Antibody recognition of a YdaS family helix-turn-helix protein

A methionine set between a glycine and a glutamine marks this site on a YdaS family helix-turn-helix protein from Enterobacterales. It lies in a loop flanked by helices and offers a flexible, nonpolar side chain. The binder was an antibody Fv, altered step by step, with each variant compared against the incumbent, the best design so far. All structures and binding effects here were predicted, and none was measured.

Target sequence: MEKYWDSLSKEGRSSLASQVGRSPDYLRLVFKGHKKASFALAQRIEEVTGMQVTKNDLRPDIYGKSTSVKAGLAATNRGGNCG

Starting binder: VH: QVQLQQSGPELVRPGVSVKISCKGSGHTFTSGLFHWVRQSHVKSLEWIGVINPLILYTNYNQRFKGKATMTVDKSSSTAYLELARLTSEDSAIYYCSRTNKGAGFALAYWGQGTTLTVSS VL: DIMLTQSPLSLPVSLGDQASISCRSSQGPLYSNGNTNLEWYLQKPGQSPKLLIYKISNRFSGVPDRFSGSGSGTDFILKISRVEAEDLGVYYCFQRSGYLSTFGGGTKLEIK

Predicted starting complex, target first:
């Protein structure tokens, strides 16, 4: 989910923040893993991103881990170590 | 009902660019993602990329970076695929597709396809 | 990148037969806890692809119950319990795990 955030333009980050009712700075901390999304925020991010970032990605402690580490992530996720 | 109407066939010479349109109706334009997919005789379906019309997120298949550019126009409810520096290898049918939230954001709605022919 | 390998490439059948189509992922599991965005599409001659199955096993609206999807980890199967003429065409599996998506190579279902 960090890579998703990093791939957004400044305008895209602002639009995402507006759509979920949070500041861009707060969302940066959420996507970087420094803050935990609430249940409602995790569901809203999943909806707004069209499941490109899932509630499982944001709250694996509640929804179970996502192991889809290879798709759309940086070179560090390109290895065959998934699975 | 969600409908996607694509622009008509294109016959072009190598080296030019083309812009294919995909006009959506029947749902809020920003309620799903648009995907672009191509199909050639020598390859099956190839995923080109996805655009989120709400937050303007784009992600491209690496094979199409530098070749394809996806944009949207919310005022006309239209998604666009621009293909640059065309060669005969770009000749294919190009599809747009839109996700359905109730189907796990699967590609539930498809345009009719736009045939692109690049010939000298 | 995740590759999807379908087998067989061509599946000749008689009407009324059961058909099984395999899709294997080069990496997996695609998602934990059964939340795998593995989908099946049918493309009939001269038509756009149509969604059949999403999240491995859920039939999309209007899809007959003779279609069923299953699988876990890296191995996925589409079954057609009694093939009808309208089922003929090319079947594609598709994955939407994370930010990139991949089609399988296709399986042509055709009459013997």
């Amino acid at each position: 989910m960090e890579k998703y955030w990093d791939s957004l333009s400044k305008e895209g980050r602002s639009s995402l923040a507006s759509q979920v009712g949070r500041s861009p700075d707060y969302l940066r901390l959420v996507f970087k893993g420094h803050k935990k999304a609430s249940f409602a925020l995790a569901q809203r991010i999943e909806e707004v991103t069209g499941m490109q970032v899932t509630k499982n990605d944001l709250r694996p402690d509640i929804y179970g881990k996502s192991t889809s580490v290879k798709a759309g992530l940086a070179a560090t996720n390109r290895g065959g170590n998934c699975g | 009902q969600v409908q996607l109407q694509q622009s008509g066939p294109e016959l072009v010479r190598p080296g030019v660019s083309v812009k294919i349109s995909c006009k959506g109706s029947g749902h809020t334009f920003t309620s799903g993602l648009f995907h672009w997919v191509r199909q050639s005789h020598v390859k099956s379906l190839e995923w080109i990329g996805v655009i989120n019309p709400l937050i303007l997120y784009t992600n491209y298949n690496q094979r199409f970076k530098g070749k394809a550019t996806m944009t949207v126009d919310k005022s006309s409810s239209t998604a666009y695929l621009e293909l640059a520096r065309l060669t005969s290898e770009d000749s294919a049918i190009y599809y747009c597709s839109r996700t359905n939230k109730g189907a796990g954001f699967a590609l539930a709605y498809w345009g009719q396809g736009t045939t692109l022919t690049v010939s000298s | 990148d995740i590759m999807l390998t379908q087998s067989p490439l061509s599946l000749p059948v008689s009407l009324g037969d059961q058909a099984s189509i395999s899709c294997r992922s080069s990496q997996g599991p695609l998602y934990s806890n059964g939340n795998t965005n593995l989908e099946w599409y049918l493309q009939k001659p001269g038509q756009s692809p149509k969604l059949l199955i999403y999240k491995i096993s859920n039939r999309f609206s209007g899809v007959p119950d003779r279609f069923s999807g299953s699988g876990s980890g890296t191995d996925f199967i589409l079954k057609i319990s009694r093939v009808e003429a309208e089922d003929l065409g090319v079947y594609y599996c598709f994955q939407r795990s994370g930010y990139l998506s991949t089609f399988g190579g296709g399986t042509k279902l055709e009459i013997k």

Numbering runs sequentially along each chain, and binder residues are marked heavy or light. In the starting model, heavy Leu33 and heavy Phe105 lay against the target's Gly50 to Gln52 loop. CDR-H2 covered the target's Tyr4, Leu8, Ser15 and Leu16, and heavy Lys101 formed a salt bridge with target Glu47.

The first step changed light Ser97 to Phe in CDR-L3, and predicted binding held. Neither residue kept a steady contact with the target, so the added ring apparently had no surface to bury.

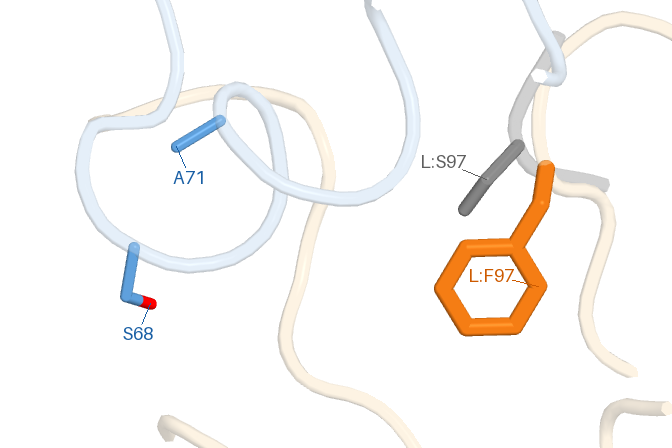
Light Ser97 to Phe near target Ser68 and Ala71, with the old side chain gray, the new one orange and target residues blue. Here and below, any dashes link polar atoms that lie close in one sampled model; the text counts only contacts that most of the models share.

The next step paired heavy Ile55 to Phe with light Leu100 to Gly, and the predicted effect was a large loss of binding. Heavy Ile55, in CDR-H2, had nestled among target Tyr4, Leu8, Ser15 and Leu16, while light Leu100, in CDR-L3, had no lasting contact. The variant could not be placed reliably on the target. A phenyl ring may have crowded the patch, or glycine may have loosened its own loop.

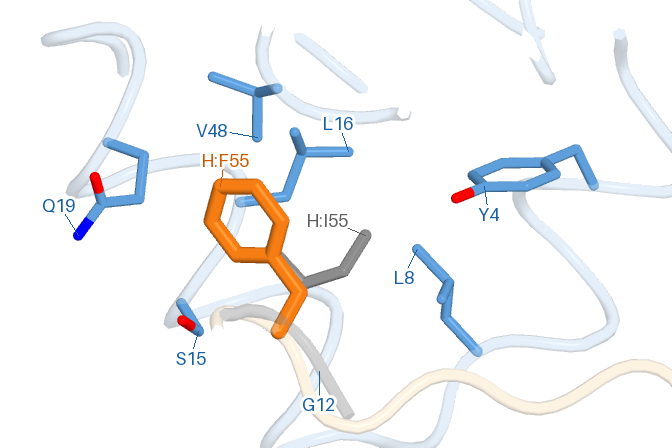
Heavy Ile55 to Phe, laid onto the earlier pose, with target Tyr4, Leu8, Ser15 and Leu16.

Carrying heavy Phe105 to Leu and light Ser32 to Gly, the binder was predicted to interact far more weakly than the incumbent. The CDR-H3 phenylalanine had rested on target Gly50 and Met51, and the CDR-L1 serine had only grazed target Lys65 to Thr67. Again no dependable pose emerged, and the loss could not be assigned to either change.

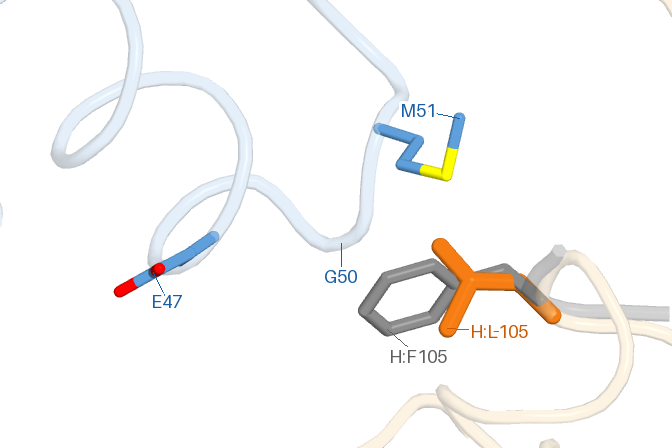
Heavy Phe105 to Leu with target Glu47, Gly50 and Met51.

Light Ser97 to Asp, placed in the incumbent, left predicted binding about where it was. The pose moved, but the carboxylate found no steady partner. This CDR-L3 position seemed indifferent to both bulk and negative charge.

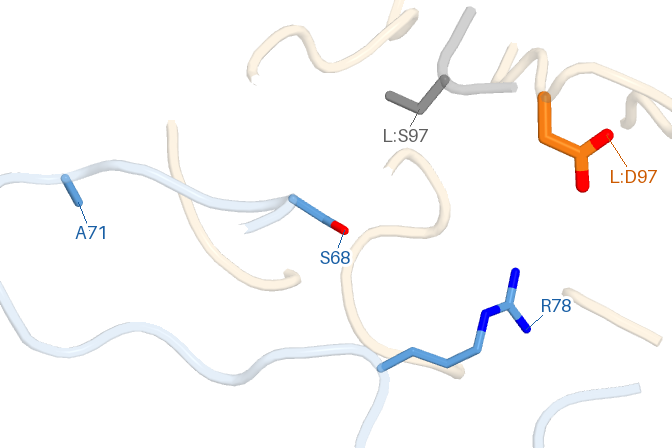
Light Ser97 to Asp with target Ser68, Ala71 and Arg78.

With heavy Tyr57 to His, predicted binding improved, and the variant became the incumbent. In CDR-H2, the tyrosine had lain against target Tyr4, Leu8 and Gln52. In a shifted pose, histidine kept Tyr4 and Leu8, gave up Gln52 and formed a hydrogen bond to target Ser7. The smaller ring probably suited this mixed surface because it combines a flat face with nitrogens able to bond a nearby hydroxyl.

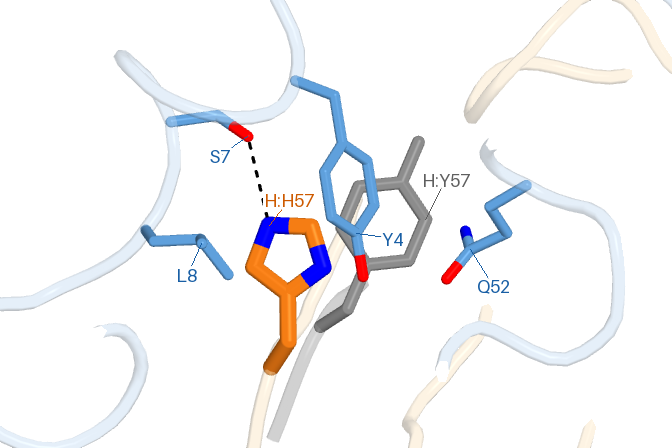
Heavy Tyr57 to His with target Tyr4, Ser7, Leu8 and Gln52.

For light Gly98 to Ser, the computed effect on binding was negligible. The CDR-L3 glycine had brushed target Met51 and Gln52, and serine settled against Gln52 as the pose adjusted. So small a contact was apparently worth little, and the change was not kept.

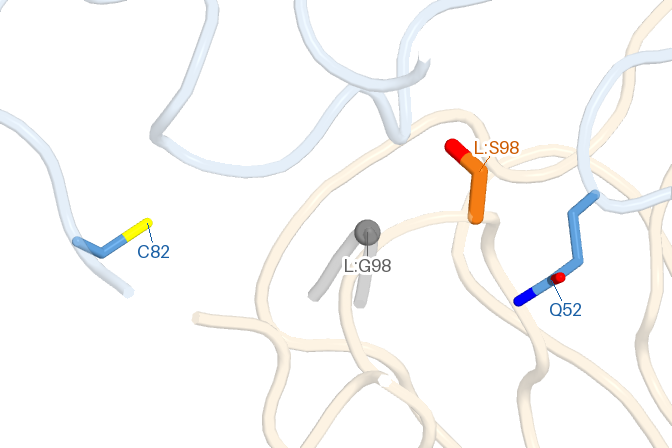
Light Gly98 to Ser with target Gln52 and Cys82.

Bearing light Tyr31 to Glu, the binder matched the incumbent in predicted strength. This CDR-L1 tyrosine had touched target Ser68 in the starting model but had no steady contact in the incumbent. Glutamate made none either, although the pose shifted.

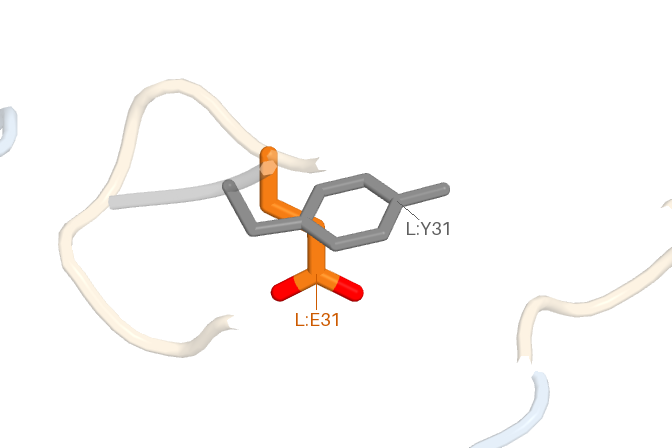
Light Tyr31 to Glu, with the old binder laid onto the new pose and no target residue close enough to draw.

Heavy Leu33 to Val and light Asn35 to Lys, introduced together, shifted predicted binding unfavorably. In CDR-H1, leucine had pressed against target Gly50 and Gln52, whereas valine only skimmed Thr49 and Gly50 in an altered pose. In CDR-L1, asparagine had lightly touched target Met51 and Asn56, and lysine held no contact. The shorter reach of valine was a plausible cause, though the lysine may have contributed.

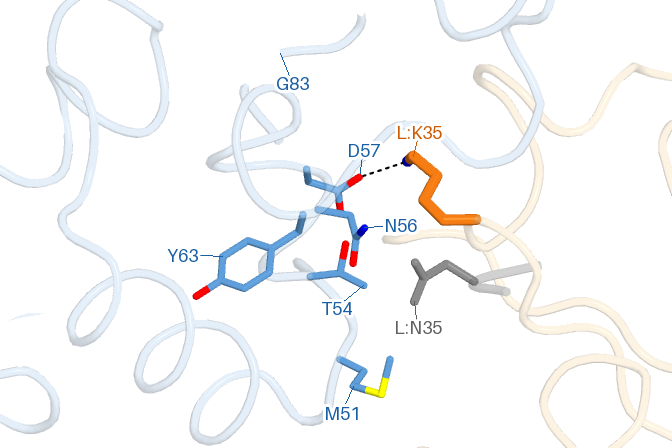
Light Asn35 to Lys with target Met51, Thr54, Asn56 and Asp57.

With heavy Phe105 to Asn, predicted binding held, and the incumbent stayed. Asparagine still lay against target Met51 and replaced the ring's packing on Gly50 with a hydrogen bond to that residue's backbone. As the pose moved, heavy Leu54 lost its backbone hydrogen bond to target Ser15, and heavy Lys101 lost both packing and salt bridge with target Glu47. The new bond may have offset these losses. A ring was evidently not essential here, so its removal alone would not explain the earlier result with leucine.

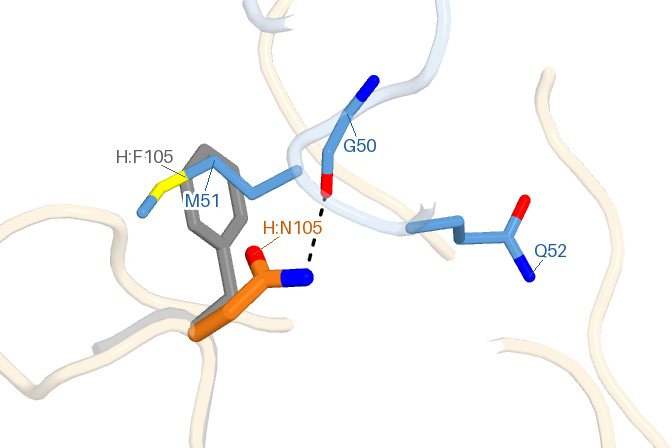
Heavy Phe105 to Asn with target Gly50, Met51 and Gln52, the old binder laid onto the new pose.

The predicted result of heavy Leu33 to Asn was a decrease in binding. The pose shifted, and the amide made a hydrogen bond to the backbone of target Thr49 but gave up leucine's contact with Gly50 and Gln52. Together with the valine variant, this suggested that the position needed a nonpolar side chain long enough to cover the loop.

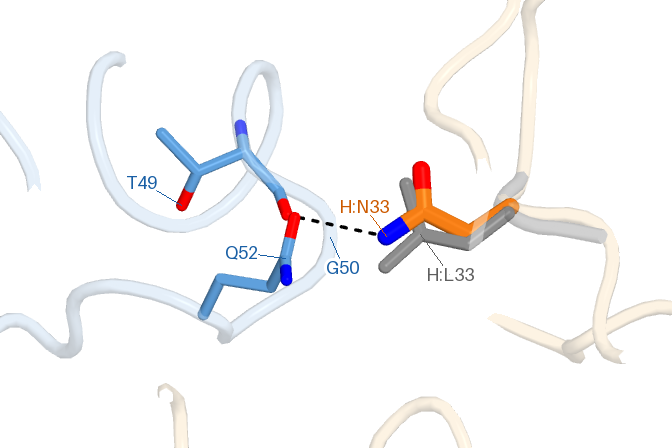
Heavy Leu33 to Asn with target Thr49, Gly50 and Gln52.

Carrying heavy Gly104 to Pro and light Asn35 to Thr, the binder was expected to bind more weakly than the incumbent. The glycine's faint contact with target Met51 disappeared. In the shifted pose, threonine lay against Cys82 near the target's C-terminus, in place of asparagine's light contacts with Met51 and Asn56. Proline may have constrained CDR-H3, but neither change was tested alone.

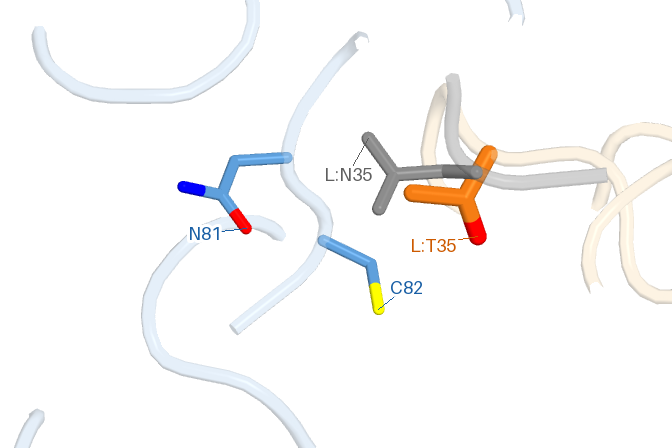
Light Asn35 to Thr with target Asn81 and Cys82, the old binder laid onto the new pose.

Light Tyr99 to Trp left computed binding essentially unmoved. In the incumbent, this CDR-L3 tyrosine lay against target Lys3 and Tyr4. Tryptophan kept both and reached Gln52 as the pose changed, yet the extra aromatic surface brought no evident benefit.

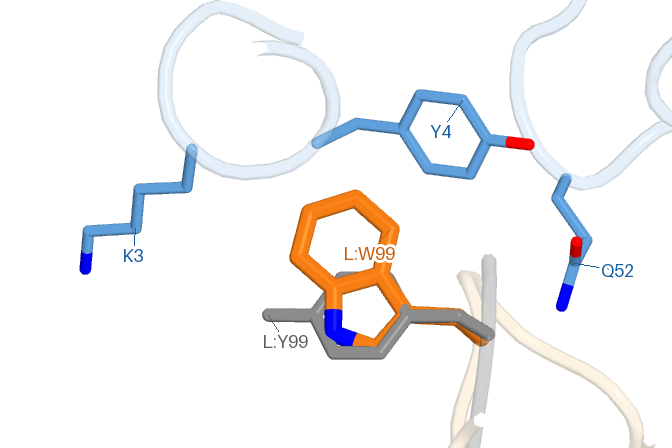
Light Tyr99 to Trp with target Lys3, Tyr4 and Gln52, the old binder laid onto the new pose.

With light Tyr31 to Arg, predicted binding also held. Where tyrosine had been unengaged, arginine formed hydrogen bonds to the backbone of target Met51 and Gln52 and a salt bridge with target Asp57. The pose shifted, and light Asn33 came against target Asn56. These contacts did not explain the flat result, though the cost of desolvating and ordering arginine may have cancelled them. The change was not kept.

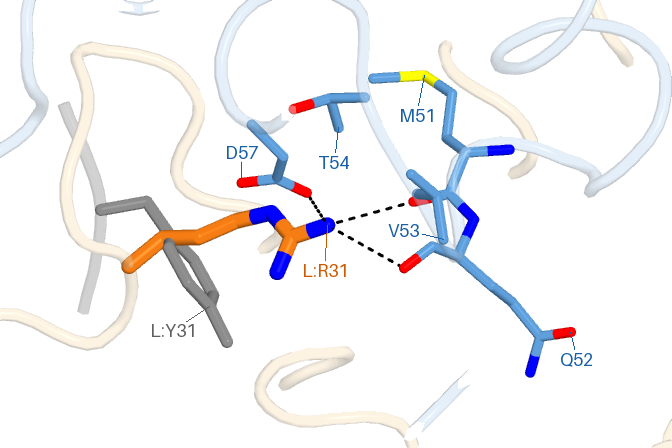
Light Tyr31 to Arg with target Met51, Gln52 and Asp57, the old binder laid onto the new pose.

For heavy Phe105 to Tyr with light Tyr99 to Ile, the prediction was an increase in binding, and both changes joined heavy His57 in the incumbent. The new tyrosine covered target Gly50 and Met51 as phenylalanine had, while isoleucine kept target Tyr4 and released Lys3. With a shift in pose, heavy Leu54 lost its backbone hydrogen bond to target Ser15, and heavy Lys101 lost its packing against target Glu47. The contacts offered no clear reason for the gain, and neither change could be credited alone.

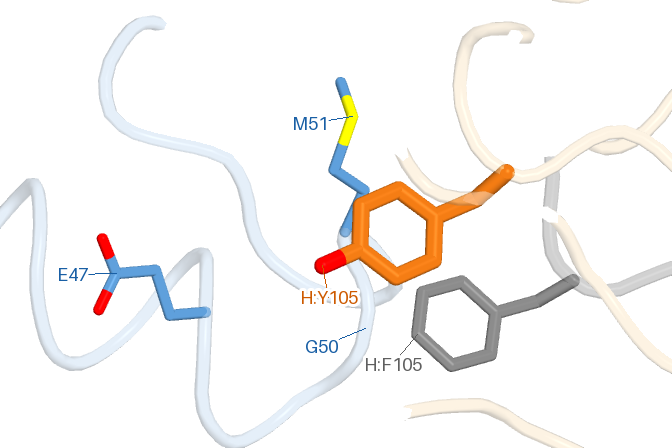
Heavy Phe105 to Tyr with target Glu47, Gly50 and Met51.

Carrying light Asn37 to Phe, the binder was predicted to bind more strongly than the incumbent and replaced it. The CDR-L1 asparagine had made no steady contact, whereas phenylalanine lay against target Met51 and Thr54. Light Asn33 also gained a backbone hydrogen bond to target Asn56. The ring probably bridged a gap, burying the methionine's thioether and the threonine's methyl group.

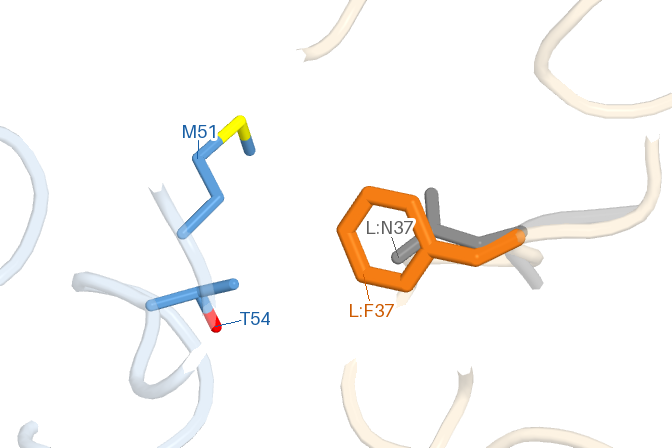
Light Asn37 to Phe with target Met51 and Thr54.

This was the best design overall, combining heavy His57, heavy Tyr105, light Phe37 and light Ile99. Its predicted binding was far better than that of the starting antibody, and its interface was modelled with confidence.

Final binder: VH: QVQLQQSGPELVRPGVSVKISCKGSGHTFTSGLFHWVRQSHVKSLEWIGVINPLILHTNYNQRFKGKATMTVDKSSSTAYLELARLTSEDSAIYYCSRTNKGAGYALAYWGQGTTLTVSS VL: DIMLTQSPLSLPVSLGDQASISCRSSQGPLYSNGNTFLEWYLQKPGQSPKLLIYKISNRFSGVPDRFSGSGSGTDFILKISRVEAEDLGVYYCFQRSGILSTFGGGTKLEIK

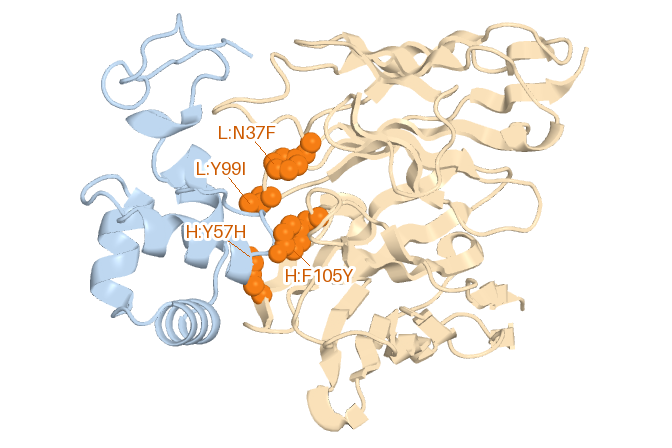
The final complex, with the target pale blue, the binder pale orange and the side chains that differ from the start as orange spheres.

The predictions favored close cover of the target's Gly50 to Gln52 loop: leucine at heavy 33, a ring at light 37 against Met51 and Thr54, and a ring at heavy 105, although asparagine was tolerated there. On the target's N-terminal helices, they favored histidine at heavy 57 for Tyr4, Ser7 and Leu8, with isoleucine retained at heavy 55 for Ser15 and Leu16. Isoleucine at light 99 sufficed against target Tyr4.

Polar contacts completed the modelled interface, though their individual worth was not established. Heavy Lys101 paired with target Glu47, heavy Asn52 bonded to the backbone of target Val48, and heavy Asn59 to target Ser7 and Gln52. Light Asn33 and Asn35 bonded to target Asn56, with the former also reaching Asp57.

The predictions argued against a shorter or polar side chain at heavy 33. With less certainty, because these came only in pairs, they disfavored phenylalanine at heavy 55, proline at heavy 104, leucine at heavy 105, glycine at light 32 or 100, and replacement of light Asn35. Changes at light 31, 97 and 98 offered no predicted gain, even when they added contacts.